# Antibody Fv design against a response regulator

The target is a response regulator from the Terrabacteria group, possibly a single domain of it.

Target sequence (residues cited without a prefix): MKSYKILVADDETSIRTMLEMILSADGHEVISVSDGRETLEYLKNNTPDAILLDVRMPDISGLEICSRVKRVSRLKNVPVILLTAMDDQQTQREAKLARADGIIYKPLSGKNLRTRVRSIIEGTAQGFEPEP

Starting Fv (heavy chain H: and light chain L:, each numbered sequentially): VH: QVQLQESGGGLVQPRGSLKLSCAASGFTFSDYDMNWVRQAPGKGLEWVARIKTKTKSYATYYADSVRDRFTISRDDSQSMLYLQMNNLKTEDTGIYYCVRTGGSGAFDYWGQGTTLTVSS VL: DIQLTQSPSSLAVSAGEKVTMNCKSSQNITLDFLNLGWLAWYRQKPGQSPKLLIYWSDIRYSGVPDRFTGSGSGTDFTLTISSVQAEDLAVYYCKQDYKGYTFGGGTKLEIK

All structures and binding effects described here come from computation, not measurement.

## Trial 1: H:G103Y

Our calculations indicate that H:G103Y, in CDR-H3, disfavors complex formation relative to the starting design, which remains the baseline. The glycine makes a backbone-to-backbone hydrogen bond with S61. Tyrosine keeps it, adds another with I60, hydrogen-bonds to R56 and lies against R56, M57, P58 and S61. Elsewhere, L:D97 gains a salt bridge with R37 and H:T53 leaves P58. With so many contacts gained, the decline has no clear explanation.

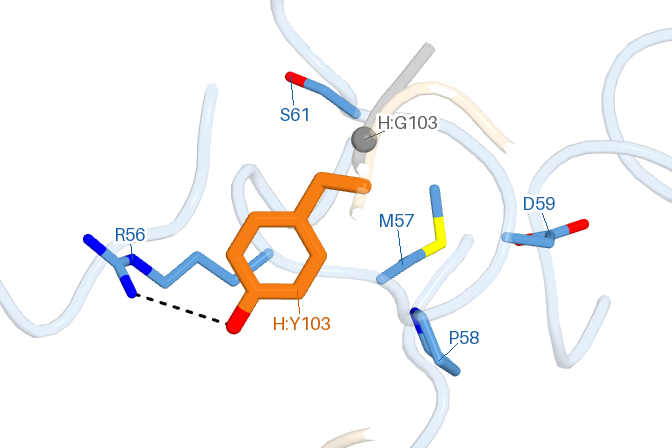
H:G103Y beside R56, M57, P58, D59 and S61, with the old side chain in gray, the new one in orange and target residues in blue. Only one of the repeated predictions is pictured each time, with dashes for its possible hydrogen bonds; a bond that most other predictions lack is treated as absent in the text.

## Trial 2: H:S104K

Introduce H:S104K and what you get is a large decline in predicted binding. This CDR-H3 serine only grazes D59. Lysine might seem a good partner for that acid, but the variant cannot be placed reliably on the target, perhaps because the loop lacks room for a long side chain.

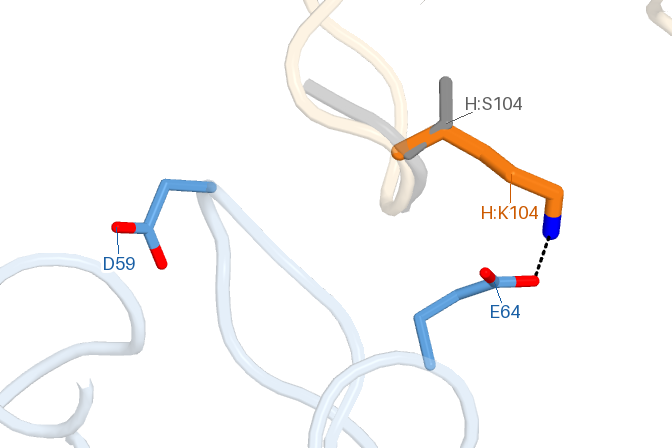
H:S104K with target residues D59 and E64.

## Trial 3: L:Y98A

The L:Y98A variant gains predicted affinity and becomes the baseline. The CDR-L3 tyrosine has a backbone hydrogen bond to R37, whereas alanine hardly reaches that residue. Its neighbor L:D97 gains a salt bridge with R37, although these contacts alone do not establish why the design improves.

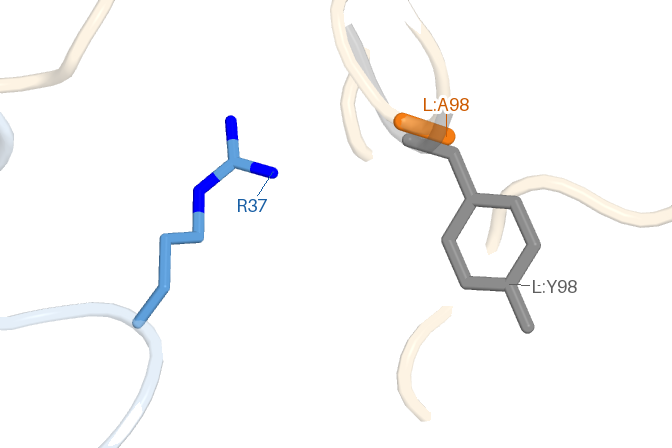
L:Y98A next to target residue R37.

## Trial 4: L:F33L

Our calculations indicate that L:F33L strongly disfavors complex formation. The CDR-L1 phenylalanine rests against L43, K44 and L75, and with leucine no dependable binding mode emerges. Hydrophobicity alone seems insufficient, and the patch may need the reach and flat face of a ring.

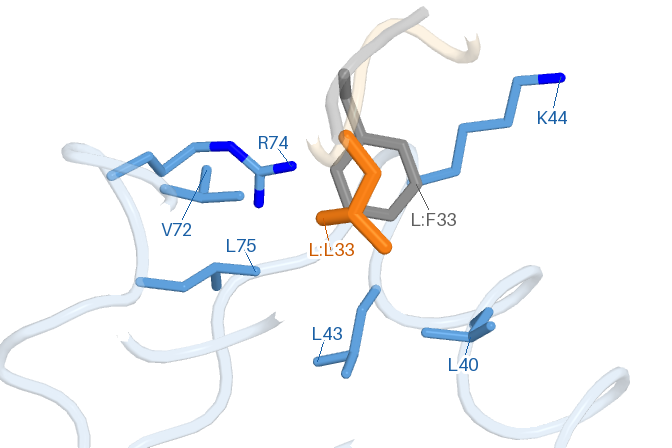
L:F33L among target residues L40, L43, K44, V72, R74 and L75.

## Trial 5: L:L31Y/L:F33R

Introduce L:L31Y/L:F33R and the result is a steep drop in modelled binding. In the baseline, L:L31 covers L40 while L:F33 covers L43, K44 and L75. The variant's position on the target is uncertain. Putting a charge on this largely nonpolar patch is a plausible cost, but the two substitutions are not tested separately.

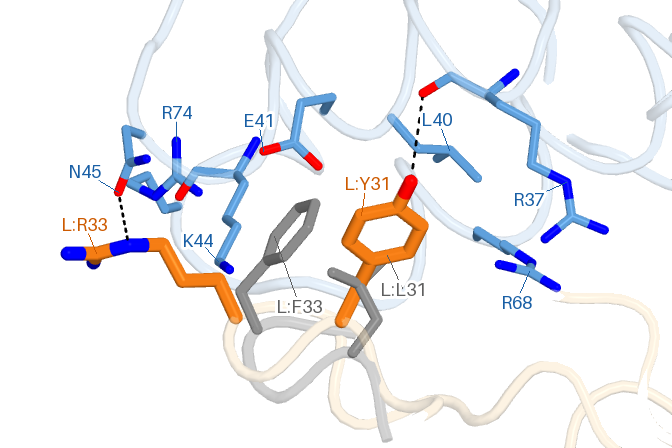
L:L31Y/L:F33R with target residues including L40, E41, K44 and R74.

## Trial 6: L:D97E

The L:D97E variant roughly keeps its predicted affinity and is not carried forward. Glutamate retains the backbone hydrogen bond to R37 but loses aspartate's salt bridge, which suggests that the bridge contributes little by itself.

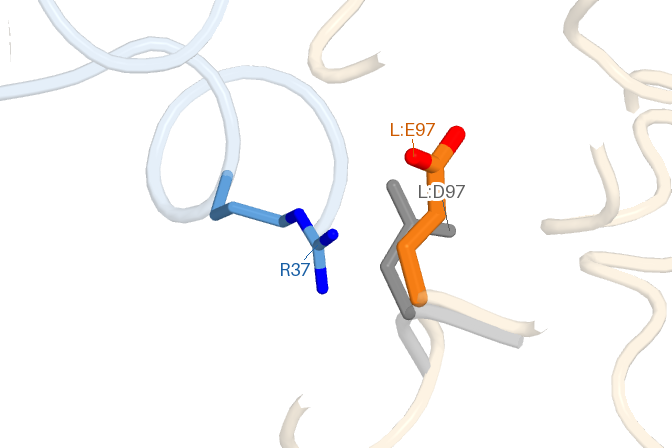
L:D97E beside target residue R37.

## Trial 7: L:F33L/L:L34E

Our calculations indicate that L:F33L/L:L34E weighs heavily against complex formation. L:L34 normally sits against L40 and R68, with a backbone hydrogen bond to R68. Glutamate could in principle pair with that arginine, yet no convincing complex results. Since L:F33L is very damaging alone, the effect of L:L34E is unclear beyond its failure to compensate.

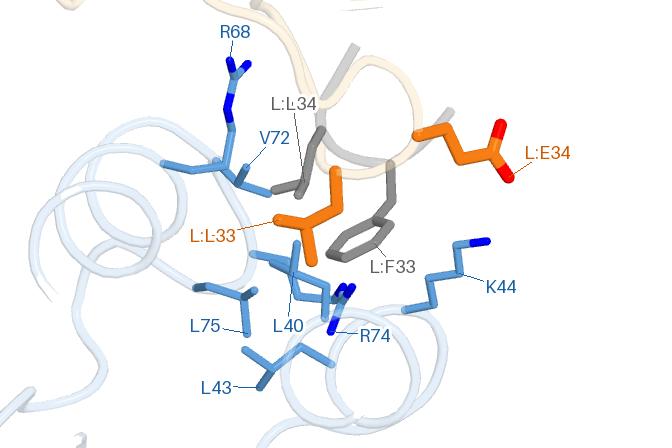
L:F33L/L:L34E with target residues including L40, L43, K44, R68 and L75.

## Trial 8: H:T53A/H:G102D

Introduce H:T53A/H:G102D and computed binding falls sharply. H:T53 in CDR-H2 leans on P58, and H:G102 in CDR-H3 skims P58 and D59. The variant has no trustworthy bound structure. Alanine may give up packing and aspartate may repel D59, but neither effect is isolated.

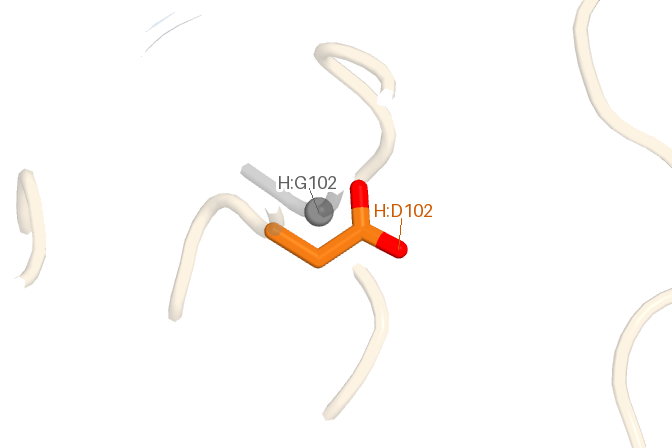
H:G102D, with no target residue near enough to be drawn.

## Trial 9: L:F33Y/L:N35E

The L:F33Y/L:N35E variant gains predicted affinity, and both substitutions join L:Y98A in the baseline. Tyrosine preserves the ring's contacts with L43, K44 and L75 and adds a hydrogen bond to the backbone of L40. Glutamate keeps asparagine's backbone hydrogen bond to R68, without forming a salt bridge. The gain could reflect the new hydrogen bond, a negative charge near R68, or both.

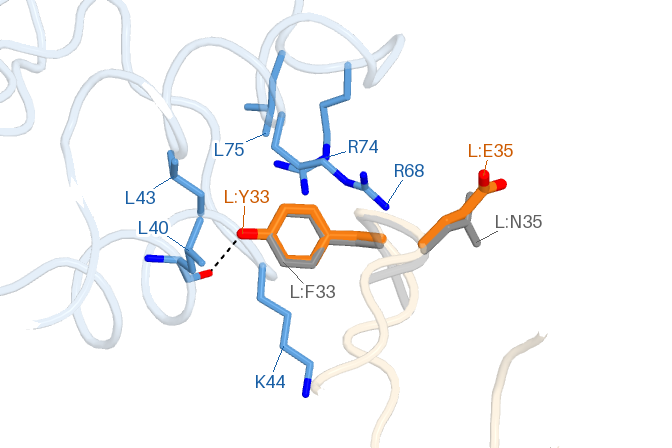
L:F33Y/L:N35E with target residues L40, L43, K44, R68, R74 and L75.

## Trial 10: H:G102L/L:E35D

Our calculations indicate that H:G102L/L:E35D greatly disfavors complex formation. Leucine presses on D59, which glycine only brushes, while the shorter aspartate loses the bond to R68. The light chain picks up contacts (L:L31 with K44, L:Y33 with V72, L:W56 with L40). However, H:T53 leaves P58, H:T55 loses its hydrogen bond to D11, and H:K56 stops packing against D35. The Fv may be shifting at the expense of CDR-H2, through either substitution.

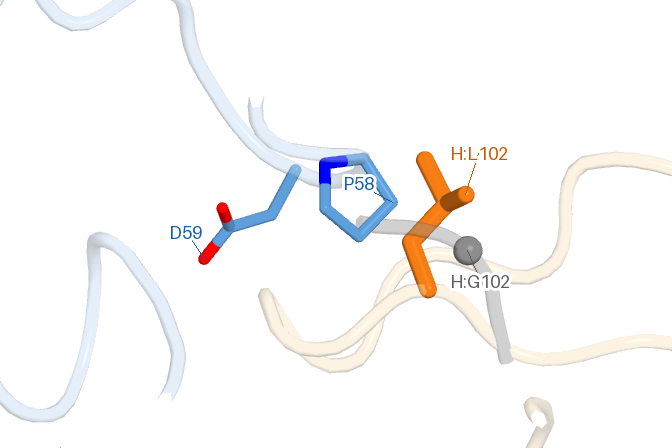
H:G102L near P58 and D59, with the old binder superimposed on the new pose.

## Trial 11: H:D31W/L:L34D

Introduce H:D31W/L:L34D and what you get is a severe loss of predicted binding. H:D31 in CDR-H1 forms a salt bridge with R56, and L:L34 nestles against L40, R68 and V69. The variant finds no reliable placement. Removing the charge pair or putting an acid on a nonpolar surface could each be responsible.

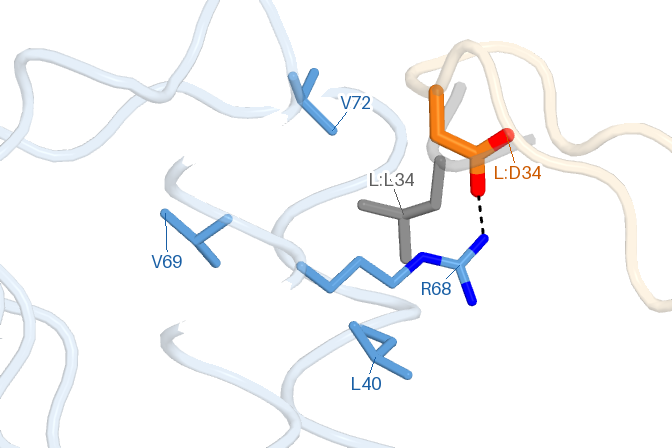
L:L34D among target residues L40, R68, V69 and V72.

## Trial 12: H:T53K

The H:T53K variant loses a great deal of predicted affinity. Threonine rests on P58, whereas lysine makes no lasting target contact, and nearby H:T55 loses its packing against D11. A compact side chain probably helps seat CDR-H2.

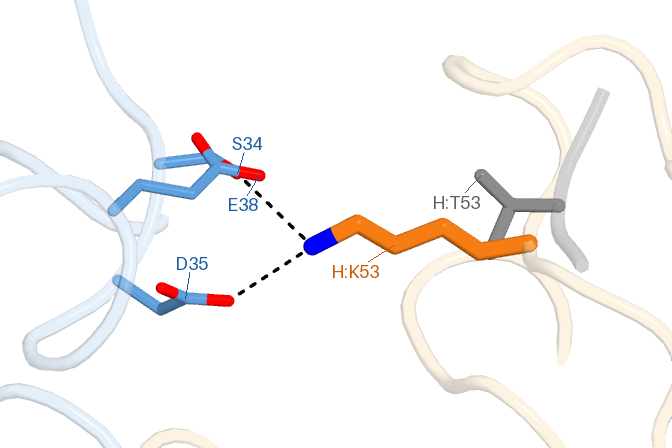
H:T53K with S34, D35 and E38, the old binder overlaid on the new pose.

## Trial 13: L:A98Y

Our calculations indicate that L:A98Y is about neutral toward complex formation, so alanine stays. Restoring tyrosine brings back the backbone hydrogen bond to R37. Alanine's advantage in trial 3 may therefore depend on the rest of the sequence, though the contacts do not show how.

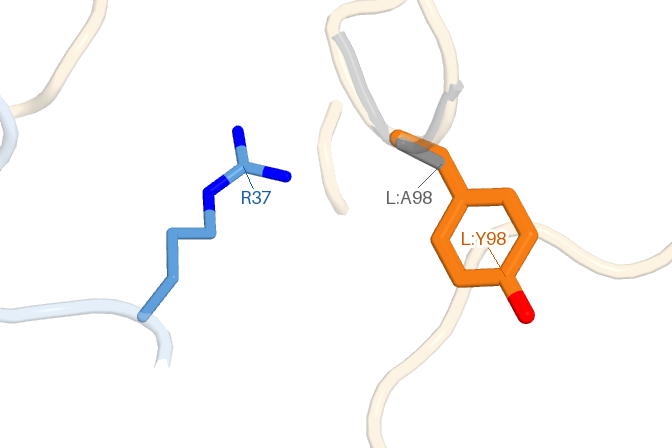
L:A98Y next to target residue R37.

## Trial 14: H:T55I

Introduce H:T55I and modelled binding declines. This CDR-H2 threonine both touches D11 and hydrogen-bonds to it. Isoleucine lies against D11 and E12 without that bond, and H:K56 loses its packing against D35. A hydroxyl likely suits this acidic loop better than a hydrocarbon does.

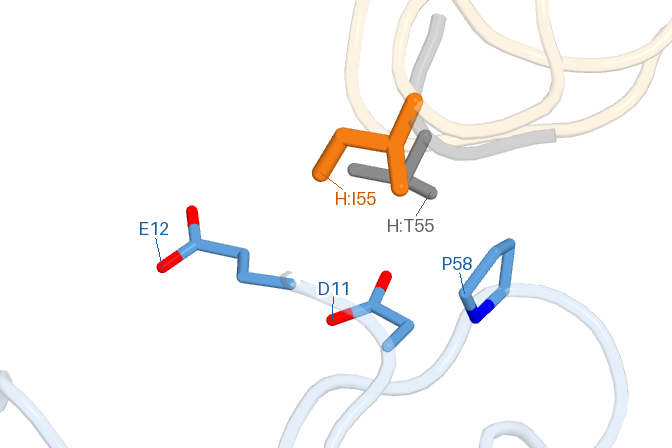
H:T55I with target residues D11, E12 and P58.

## Trial 15: L:W56R

The L:W56R variant suffers a large loss of computed affinity. The CDR-L2 tryptophan spans I60, E64 and R68, and with arginine the bound arrangement is unresolved. Losing the broad ring, and perhaps repelling R68, seems to outweigh any attraction to E64.

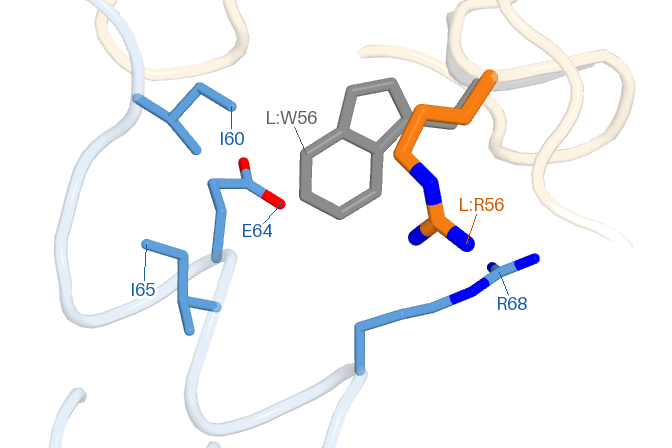
L:W56R with I60, E64, I65 and R68, the variant superimposed on the earlier design's pose.

## Trial 16: L:Y55R

Our calculations indicate that L:Y55R strongly disfavors complex formation. This framework tyrosine lies against E64 and hydrogen-bonds to it, and arginine replaces both interactions with a salt bridge. The charge pair may not repay the lost packing and the cost of shedding water.

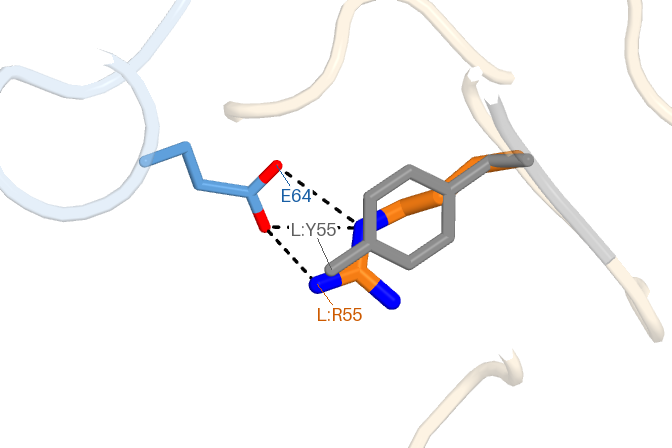
L:Y55R beside target residue E64.

## Trial 17: H:D33Y

Introduce H:D33Y and what you get is an improvement in predicted binding, so it enters the baseline. The CDR-H1 aspartate scarcely meets P58, while tyrosine settles against both P58 and D59. The benefit plausibly comes from a ring covering the proline, and possibly from removing an acid near D59.

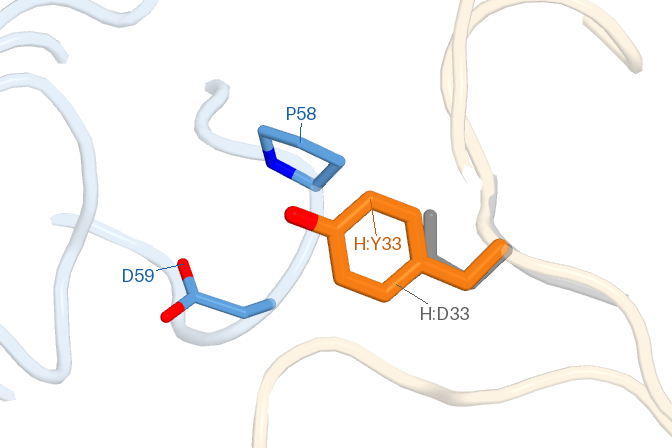
H:D33Y with target residues P58 and D59.

## Final design

The best design carries H:D33Y/L:F33Y/L:N35E/L:Y98A. It is predicted to bind far better than the starting Fv, and its interface is modelled with confidence.

Final sequence: VH: QVQLQESGGGLVQPRGSLKLSCAASGFTFSDYYMNWVRQAPGKGLEWVARIKTKTKSYATYYADSVRDRFTISRDDSQSMLYLQMNNLKTEDTGIYYCVRTGGSGAFDYWGQGTTLTVSS VL: DIQLTQSPSSLAVSAGEKVTMNCKSSQNITLDYLELGWLAWYRQKPGQSPKLLIYWSDIRYSGVPDRFTGSGSGTDFTLTISSVQAEDLAVYYCKQDAKGYTFGGGTKLEIK

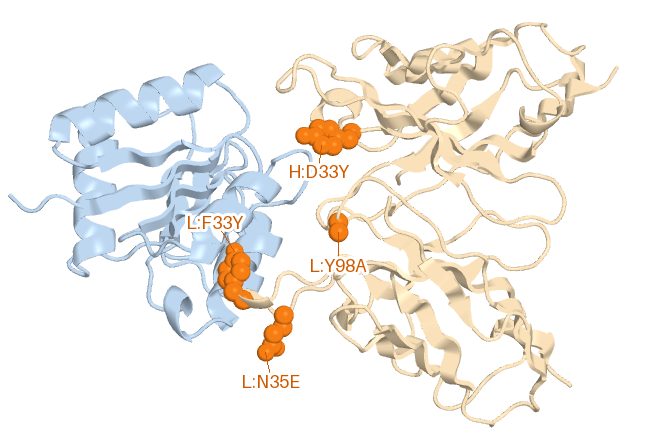
The whole final complex, with the target in pale blue, the binder in pale orange and the side chains that differ from the start as orange spheres.

## What this target wants from a binder

On the target's helices, the predictions favor aromatic light-chain residues: L:Y33 on L43, K44 and L75, L:W56 across I60, E64 and R68, and L:Y55 at E64. L:L31, L:L34 and L:W38 add nonpolar packing around L40, though none is tested alone. L:Y33 and L:E35 are favored as a pair. Near R37 there is more freedom, with either acid tolerated at L:97 and either alanine or tyrosine at L:98.

On the target's loops, the predictions favor tyrosine at H:33 and a compact threonine at H:53, both against P58, plus a hydroxyl at H:55 for D11. H:D31 and H:K56 supply salt bridges to R56 and D35. CDR-H3 fares best with its small residues intact, H:G103 and H:G105 pairing backbone to backbone with S61 and D59.

The predictions argue against enlarging those CDR-H3 residues, putting lysine at H:53, and exchanging the key light-chain rings for leucine or arginine, even where an opposite charge lies nearby.